Student: The target is the bacterial ribonuclease VapC, and the binder is a nanobody, numbered sequentially along its chain.

Target: MTDIYAESSAVLRWLLGAPNADQIEELLASAARITTSAITSPEVGRTLRRLVATQALSPEARDRAWVRFKSAIAHWTVYAVTDEVLARVSEVFPGEPLRTVDAIHLATAAQYGAEIGVPLVVSTDDRVKRNALGLGLLVSDSL

Starting binder: QVQLVESGGGLVQPGRSLRLSCAASGYNVEDLRNAWYRQAPGKQRELVASIGPYGVAYYADSVKGRFTISRDNGKNTVYLQMNSLKPEDTAVYYCNVRNDRYWGQGTQVTVSS

Modelled complex:
């Protein structure tokens, strides 16, 4: 069983029932440990608020989705966005360009890999996946 | 026991519309991801649209802007509104829940002059 780093794109697709949600759930269920960044919660929260504002999600459904997310993440290992992570975020990545939040995920996953062991990065974002490979991390297939 | 019954298929001219219905029993449509797939002769079954438990919809690129998935929780029914139909949309359309577990019998949609 492999440690997983759950990146926000995959978390959201799992939460909201995207077509690949079942694949993501299987990966999460098979993990020895599920890890993520503290930035994941605000990313999920902001995305849910945007979906309500654009009428893709009702306020009541948003509340239920948030409760489900909070219940799941309570069983995950959540890493702080430390000064060390933030310093790494400002440096070059193998597959530029990157958004700041994507760089936080990659820096966090790489630090976990160096200190604990190389995780499987579970993401549906091509820039995140490309950079994870370039950093020597494992990456989920076919997401 | 889960059962899915599709209806609303037929023969239509290009540019016209059809609405497919999937009457579900054995589960509540708001609790699970529901999907429409289609299969053209000689092709693999492909995802057309899905709707997650919180109502967020996803579409294949070939149908974005033309097709709309929706549901009526009170009638326990999932819909596919198909506008601006093209000959390439000709297929048997299947309602699905739980990926490869539960399928309806399918409804034929034929788009031809």
């Amino acid at each position: 069983m492999t440690d997983i780093y759950a990146e926000s794109s995959a978390v959201l697709r799992w939460l909201l029932g995207a077509p690949n949600a079942d694949q993501i759930e299987e990966l999460l269920a098979s993990a020895a440990r599920i890890t993520t960044s503290a930035i994941t919660s605000p990313e999920v929260g902001r995305t849910l608020r945007r979906l309500v504002a654009t009428q893709a999600l009702s306020p009541e459904a948003r509340d239920r989705a948030w409760v489900r997310f909070k219940s799941a993440i309570a069983h995950w290992t959540v890493y702080a966005v430390t000064d060390e992570v933030l310093a790494r975020v400002s440096e070059v990545f193998p597959g530029e360009p990157l958004r700041t939040v994507d760089a936080i995920h990659l820096a966090t996953a790489a630090q976990y890999g160096a200190e604990i062991g190389v995780p499987l990065v579970v993401s549906t974002d091509d820039r995140v996946k490309r950079n994870a490979l370039g950093l020597g991390l494992l990456v989920s297939d076919s997401l | 026991q889960v059962q899915l019954v599709e209806s609303g298929g037929g023969l239509v001219q290009p540019g016209r519309s059809l609405r497919l219905s999937c009457a579900a029993s054995g589960y509540n449509v708001e609790d699970l991801r529901n999907a429409w797939y289609r299969q053209a002769p000689g092709k693999q079954r492909e995802l057309v649209a899905s709707i997650g438990p919180y109502g967020v919809a996803y579409y294949a690129d070939s149908v974005k802007g033309r097709f709309t998935i929706s549901r009526d929780n009170g009638k326990n029914t999932v819909y596919l509104q198909m506008n601006s139909l093209k000959p390439e949309d000709t297929a048997v359309y299947y309602c699905n829940v739980r990926n490869d577990r539960y399928w309806g019998q399918g409804t034929q949609v034929t788009v031809s002059s």

Where do they meet?

Tutor: At a site including the target's G17–P19 loop, nearby D22, and a helical patch around R64, A65 and R68. All structures and binding changes here are computed, and none is confirmed by measurement.

Student: Each trial mutates the binder's parent sequence, the best so far. I need something at least as good. Does G52V with Y54R and G55P clear that bar?

Tutor: No, it is predicted to fall far short. In CDR2, Y54 lies against the target's A61, R64, A65 and R68, while the glycines graze its L16, G17 and A56. The variant has no reliable placement. Arginine facing arginines may be repelled, and replacing glycines may strain the loop.

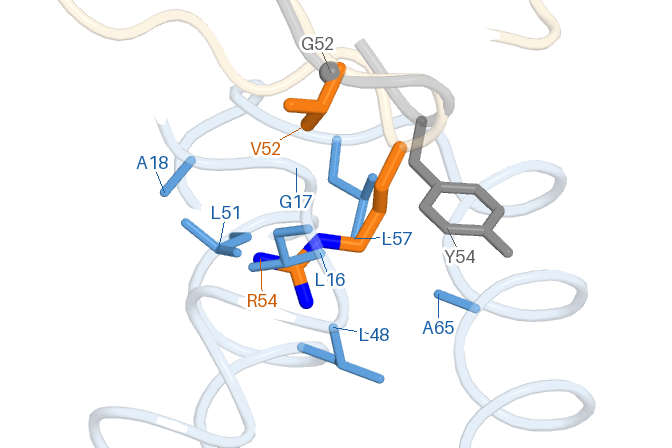
Y54R and G52V on the parent's pose near target L16, G17 and A65, with old side chains gray, new ones orange and target residues blue. Here and below, any dashes link polar atoms that lie close in one sampled model; some don't hold up in repeat predictions, and the text doesn't count them.

Student: Would Y58N make the binder better?

Tutor: Probably not; it looks far worse. This CDR2 tyrosine covers the target's A18 and P19, and with asparagine no dependable pose emerges. Aromatic rings sit well against proline, so the lost surface probably matters.

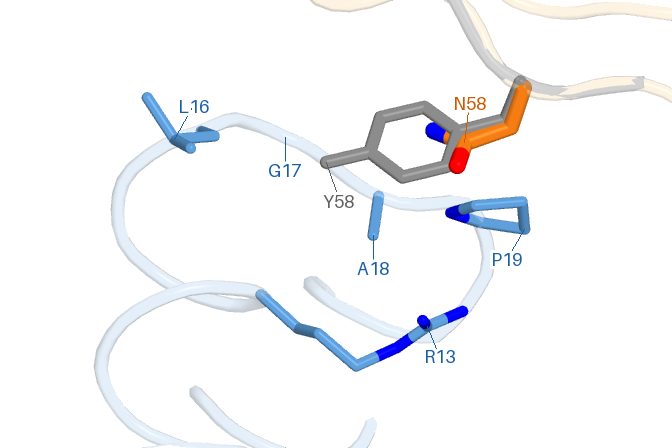
Y58N on the parent's pose, near target A18 and P19.

Student: Up, down or flat: binding after R33K and S50I?

Tutor: Down, by prediction. R33 in CDR1 rests against the target's G17 and P19; lysine instead hydrogen-bonds to P19's backbone and forms a salt bridge with D22. In CDR2, isoleucine leans on P19, which serine only brushes. These contacts look useful and don't explain the decline.

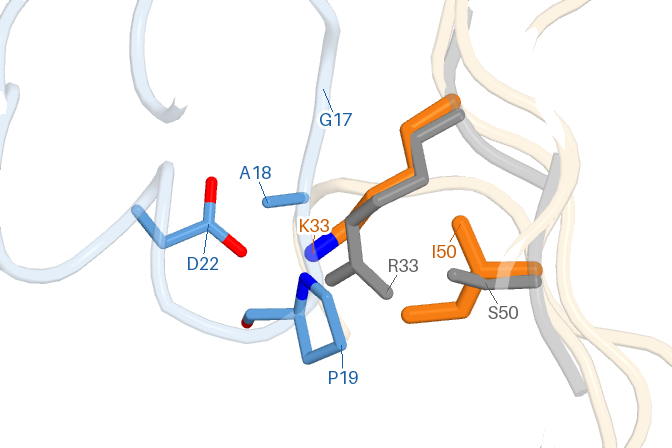
R33K and S50I near target G17, P19 and D22.

Student: Would S50Y with V56I be a stronger or weaker candidate?

Tutor: Much weaker, it seems, with no trustworthy pose. S50 skims the target's G17 and P19, and CDR2's V56 skims its L16, L51, A56 and L57. Both side chains grow, so crowding is plausible.

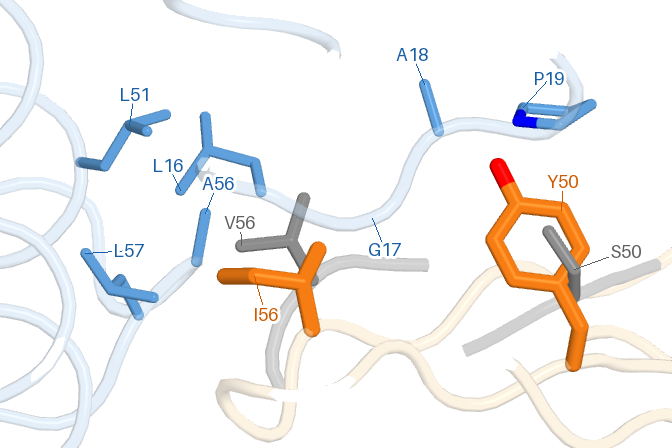
V56I and S50Y near target L16, P19, L51 and L57.

Student: Do V56A and N99Q undermine what the parent does well?

Tutor: Yes, severely, the prediction says, and the binding position becomes uncertain. Alanine offers the target's leucines less surface, while glutamine's extra length may disturb the hydrogen bond from N99, in CDR3, to the target's D22. Either could be responsible.

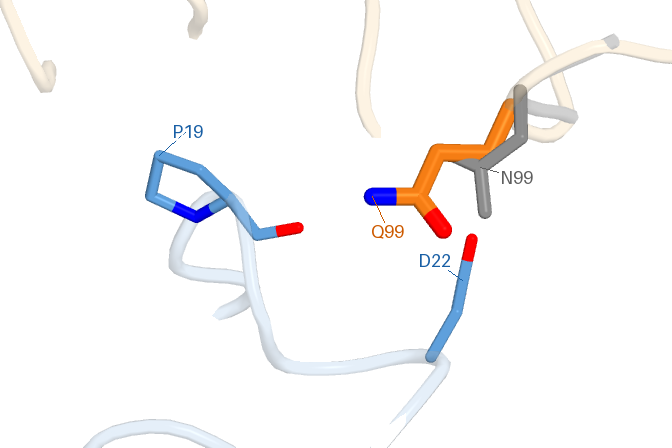
N99Q on the parent's pose, near target P19 and D22.

Student: Does Y54F at least match the parent?

Tutor: Yes, and it is predicted to surpass it, becoming the new parent sequence. The ring keeps the target's R64, A65 and R68 but trades A61 for L15. Only a hydroxyl is removed, suggesting that a nonpolar ring better suits the leucine, alanine and arginine stems.

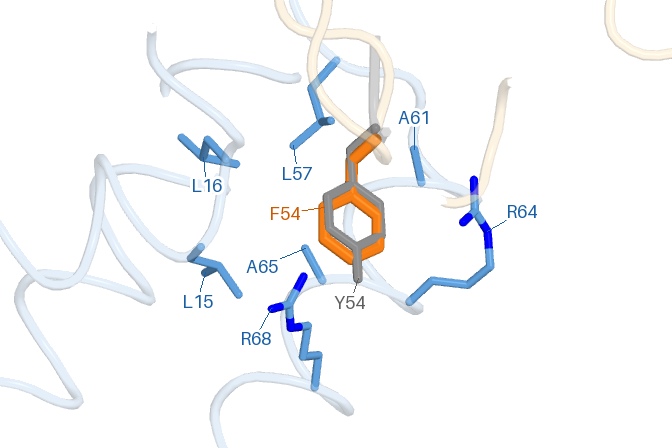
Y54F near target L15, A61, R64, A65 and R68.

Student: Would G52Y, V56I and Y58R improve it?

Tutor: Probably not; it looks far worse and cannot be placed reliably. Tyrosine may not fit where G52 grazes the target's L16 and G17, isoleucine enlarges another light contact, and arginine removes the ring over the target's A18 and P19.

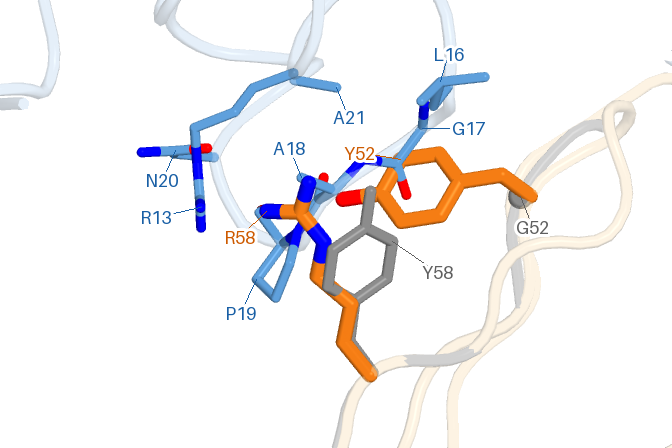
G52Y and Y58R on the parent's pose, near target L16, G17, A18 and P19.

Student: Which way does binding go with P53F, G55E and R98S?

Tutor: Sharply down, as modelled, without a credible pose. P53 lightly meets the target's L15–G17, R64 and R68, G55 its A56, and CDR3's R98 its D22. The first two mutations could reshape CDR2; the third removes positive charge near an aspartate.

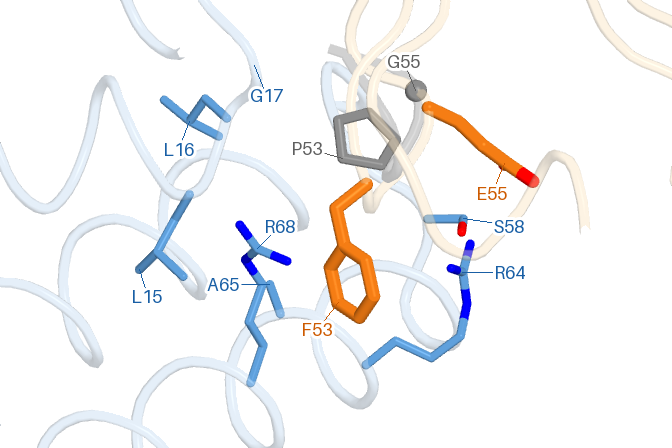
P53F and G55E near target L15, L16, R64 and R68.

Student: Is N99Y a stronger or weaker candidate?

Tutor: Neither; it seems equivalent, so the parent stays. Tyrosine keeps the contact and backbone hydrogen bond with the target's D22 and adds Q23. The binder's R33 also gains hydrogen bonds to the backbone of target G17 and A18. Extra contacts need not improve predicted binding.

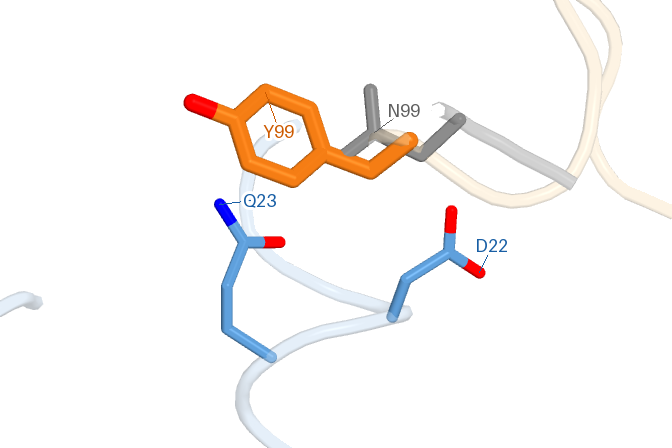
N99Y near target D22 and Q23.

Student: Do V56L and Y58S undermine the parent?

Tutor: Yes, heavily, by prediction; no convincing pose remains. Leucine changes the shape facing the target's leucines, and serine is probably too small to cover its A18 and P19 as tyrosine does.

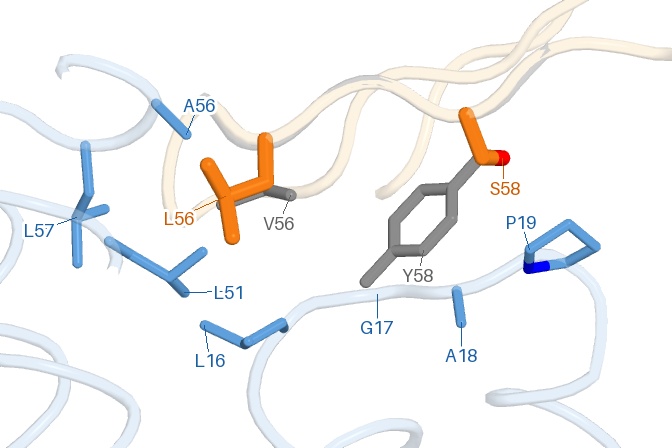
V56L and Y58S on the parent's pose, near target A18, P19, L51 and L57.

Student: Does R33K with S50V clear the parent's bar?

Tutor: Yes, it is expected to exceed it, and both carry forward. In this parent, R33 already forms a salt bridge with the target's D22. Lysine keeps that and the G17 contact, and hydrogen-bonds to P19's backbone. Valine settles against P19, which serine hardly reaches. It may fit better than the larger isoleucine tried with R33K, though that trial also lacked Y54F.

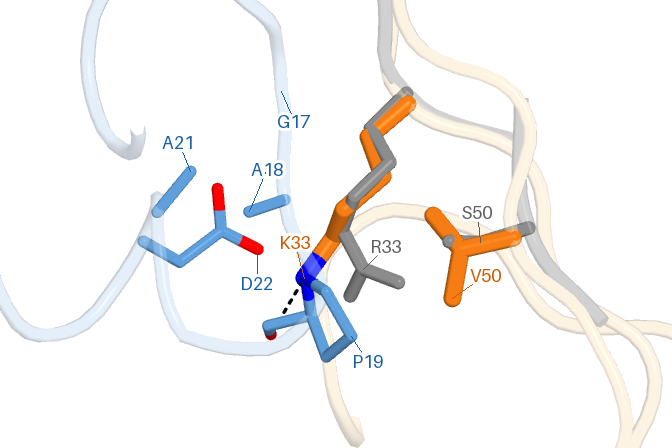
R33K and S50V near target G17, P19 and D22.

Student: Would N28K, A57T and N99Y make it better?

Tutor: Probably, yes, and this becomes the parent sequence. Tyrosine again keeps the backbone bond to the target's D22 and adds Q23. Binder positions 28 in CDR1 and 57 in CDR2 make no lasting target contact before or after. Since N99Y alone looked neutral earlier, the contacts leave this gain unexplained.

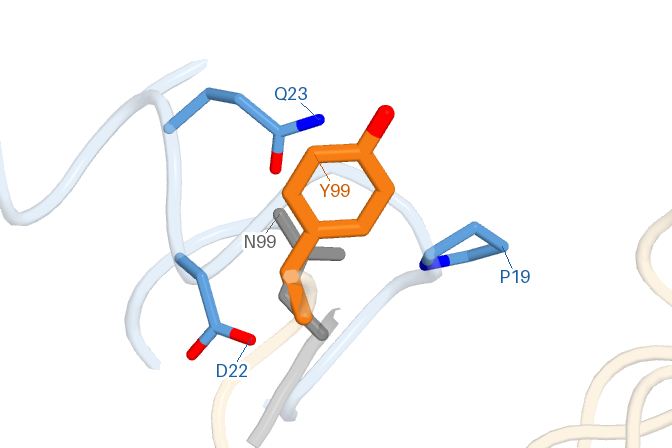
N99Y near target P19, D22 and Q23.

Student: Up, down or flat after K33E, V50S and Y58F?

Tutor: Far down, as computed, with no dependable placement. Glutamate puts negative charge where lysine pairs with the target's D22, serine withdraws nonpolar surface from P19, and phenylalanine removes a hydroxyl near A18 and P19. Repulsion is a likely contributor, but nothing isolates it.

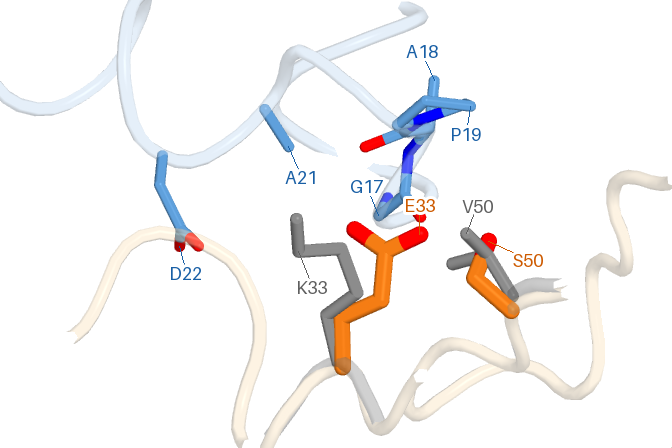
K33E and V50S on the parent's pose, near target G17, P19 and D22.

Student: Stronger or weaker with P53I, V56L and R98P?

Tutor: Much weaker, it seems, and the pose is uncertain. P53 and V56 skirt the target's leucines, and R98 its D22 and E25. Removing one proline and introducing another may alter both binder loops.

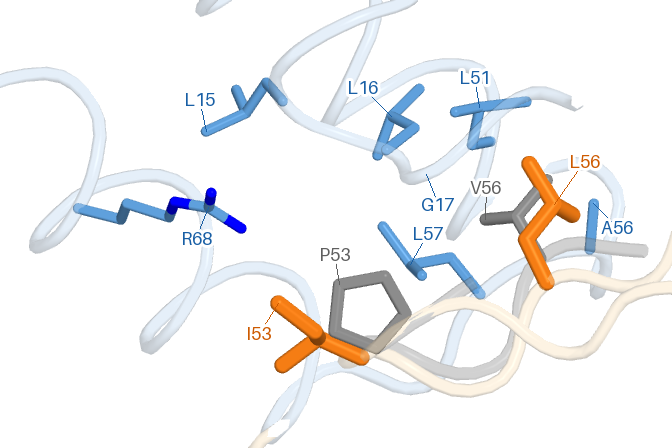
P53I and V56L near target L15, L16, L51 and L57.

Student: Do V56L and R98G undermine the parent?

Tutor: Yes, greatly, in the prediction, again without a reliable pose. Leucine may fit poorly by the target's L16, L51 and L57, while glycine removes charge near its D22 and E25. Neither position is ever mutated alone, so the blame is unresolved.

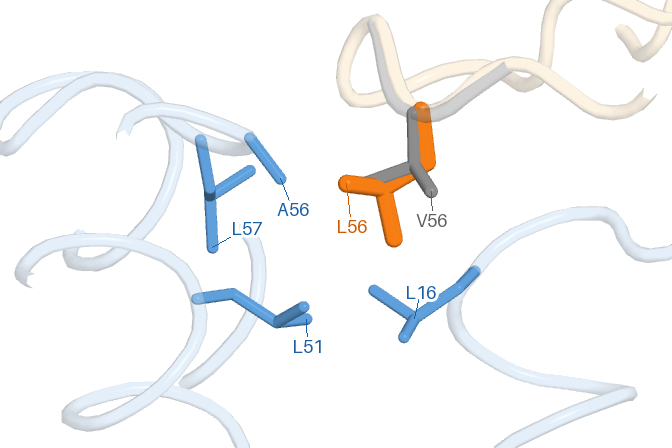
V56L on the parent's pose, near target L16, L51, A56 and L57.

Student: Does G55D with Y58S clear the bar?

Tutor: No, it is predicted to miss widely. Aspartate loses glycine's faint contact with the target's A56. Serine still touches P19 but loses A18, consistent with the ring's breadth mattering.

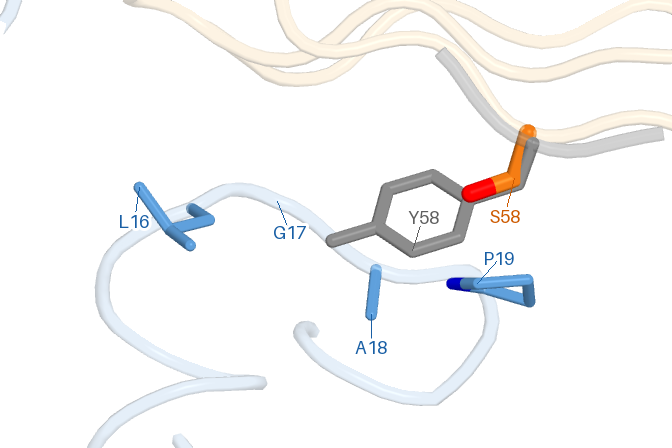
Y58S near target A18 and P19.

Student: Which design is best overall?

Tutor: The one carrying N28K, R33K, S50V, Y54F, A57T and N99Y. Its predicted binding is far better than the start's, and its modelled interface is confident.

Final binder: QVQLVESGGGLVQPGRSLRLSCAASGYKVEDLKNAWYRQAPGKQRELVAVIGPFGVTYYADSVKGRFTISRDNGKNTVYLQMNSLKPEDTAVYYCNVRYDRYWGQGTQVTVSS

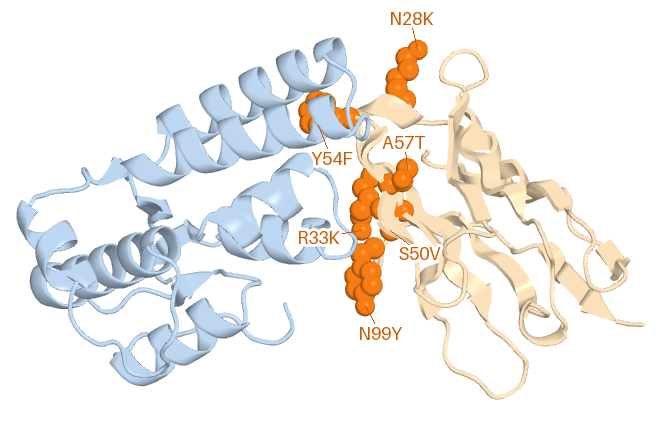
The final complex, with the target pale blue, the binder pale orange and mutated side chains as orange spheres.

Student: So what does this target want?

Tutor: The predictions favor surrounding the target's P19 with the binder's framework L47, a compact nonpolar V50 and the ring of Y58. They favor a nonpolar aromatic at binder position 54, against the target's L15, R64, A65 and R68. The target's D22 suits a positive side chain at 33 and a backbone hydrogen bond from 99, whether asparagine or tyrosine.

They disfavor a small polar residue at 58. With less certainty, because these mutations come in combinations, they disfavor negative charge at 33, bulk at 50, positive charge at 54, and replacing the binder's lightly touching G52, P53, G55, V56 or R98.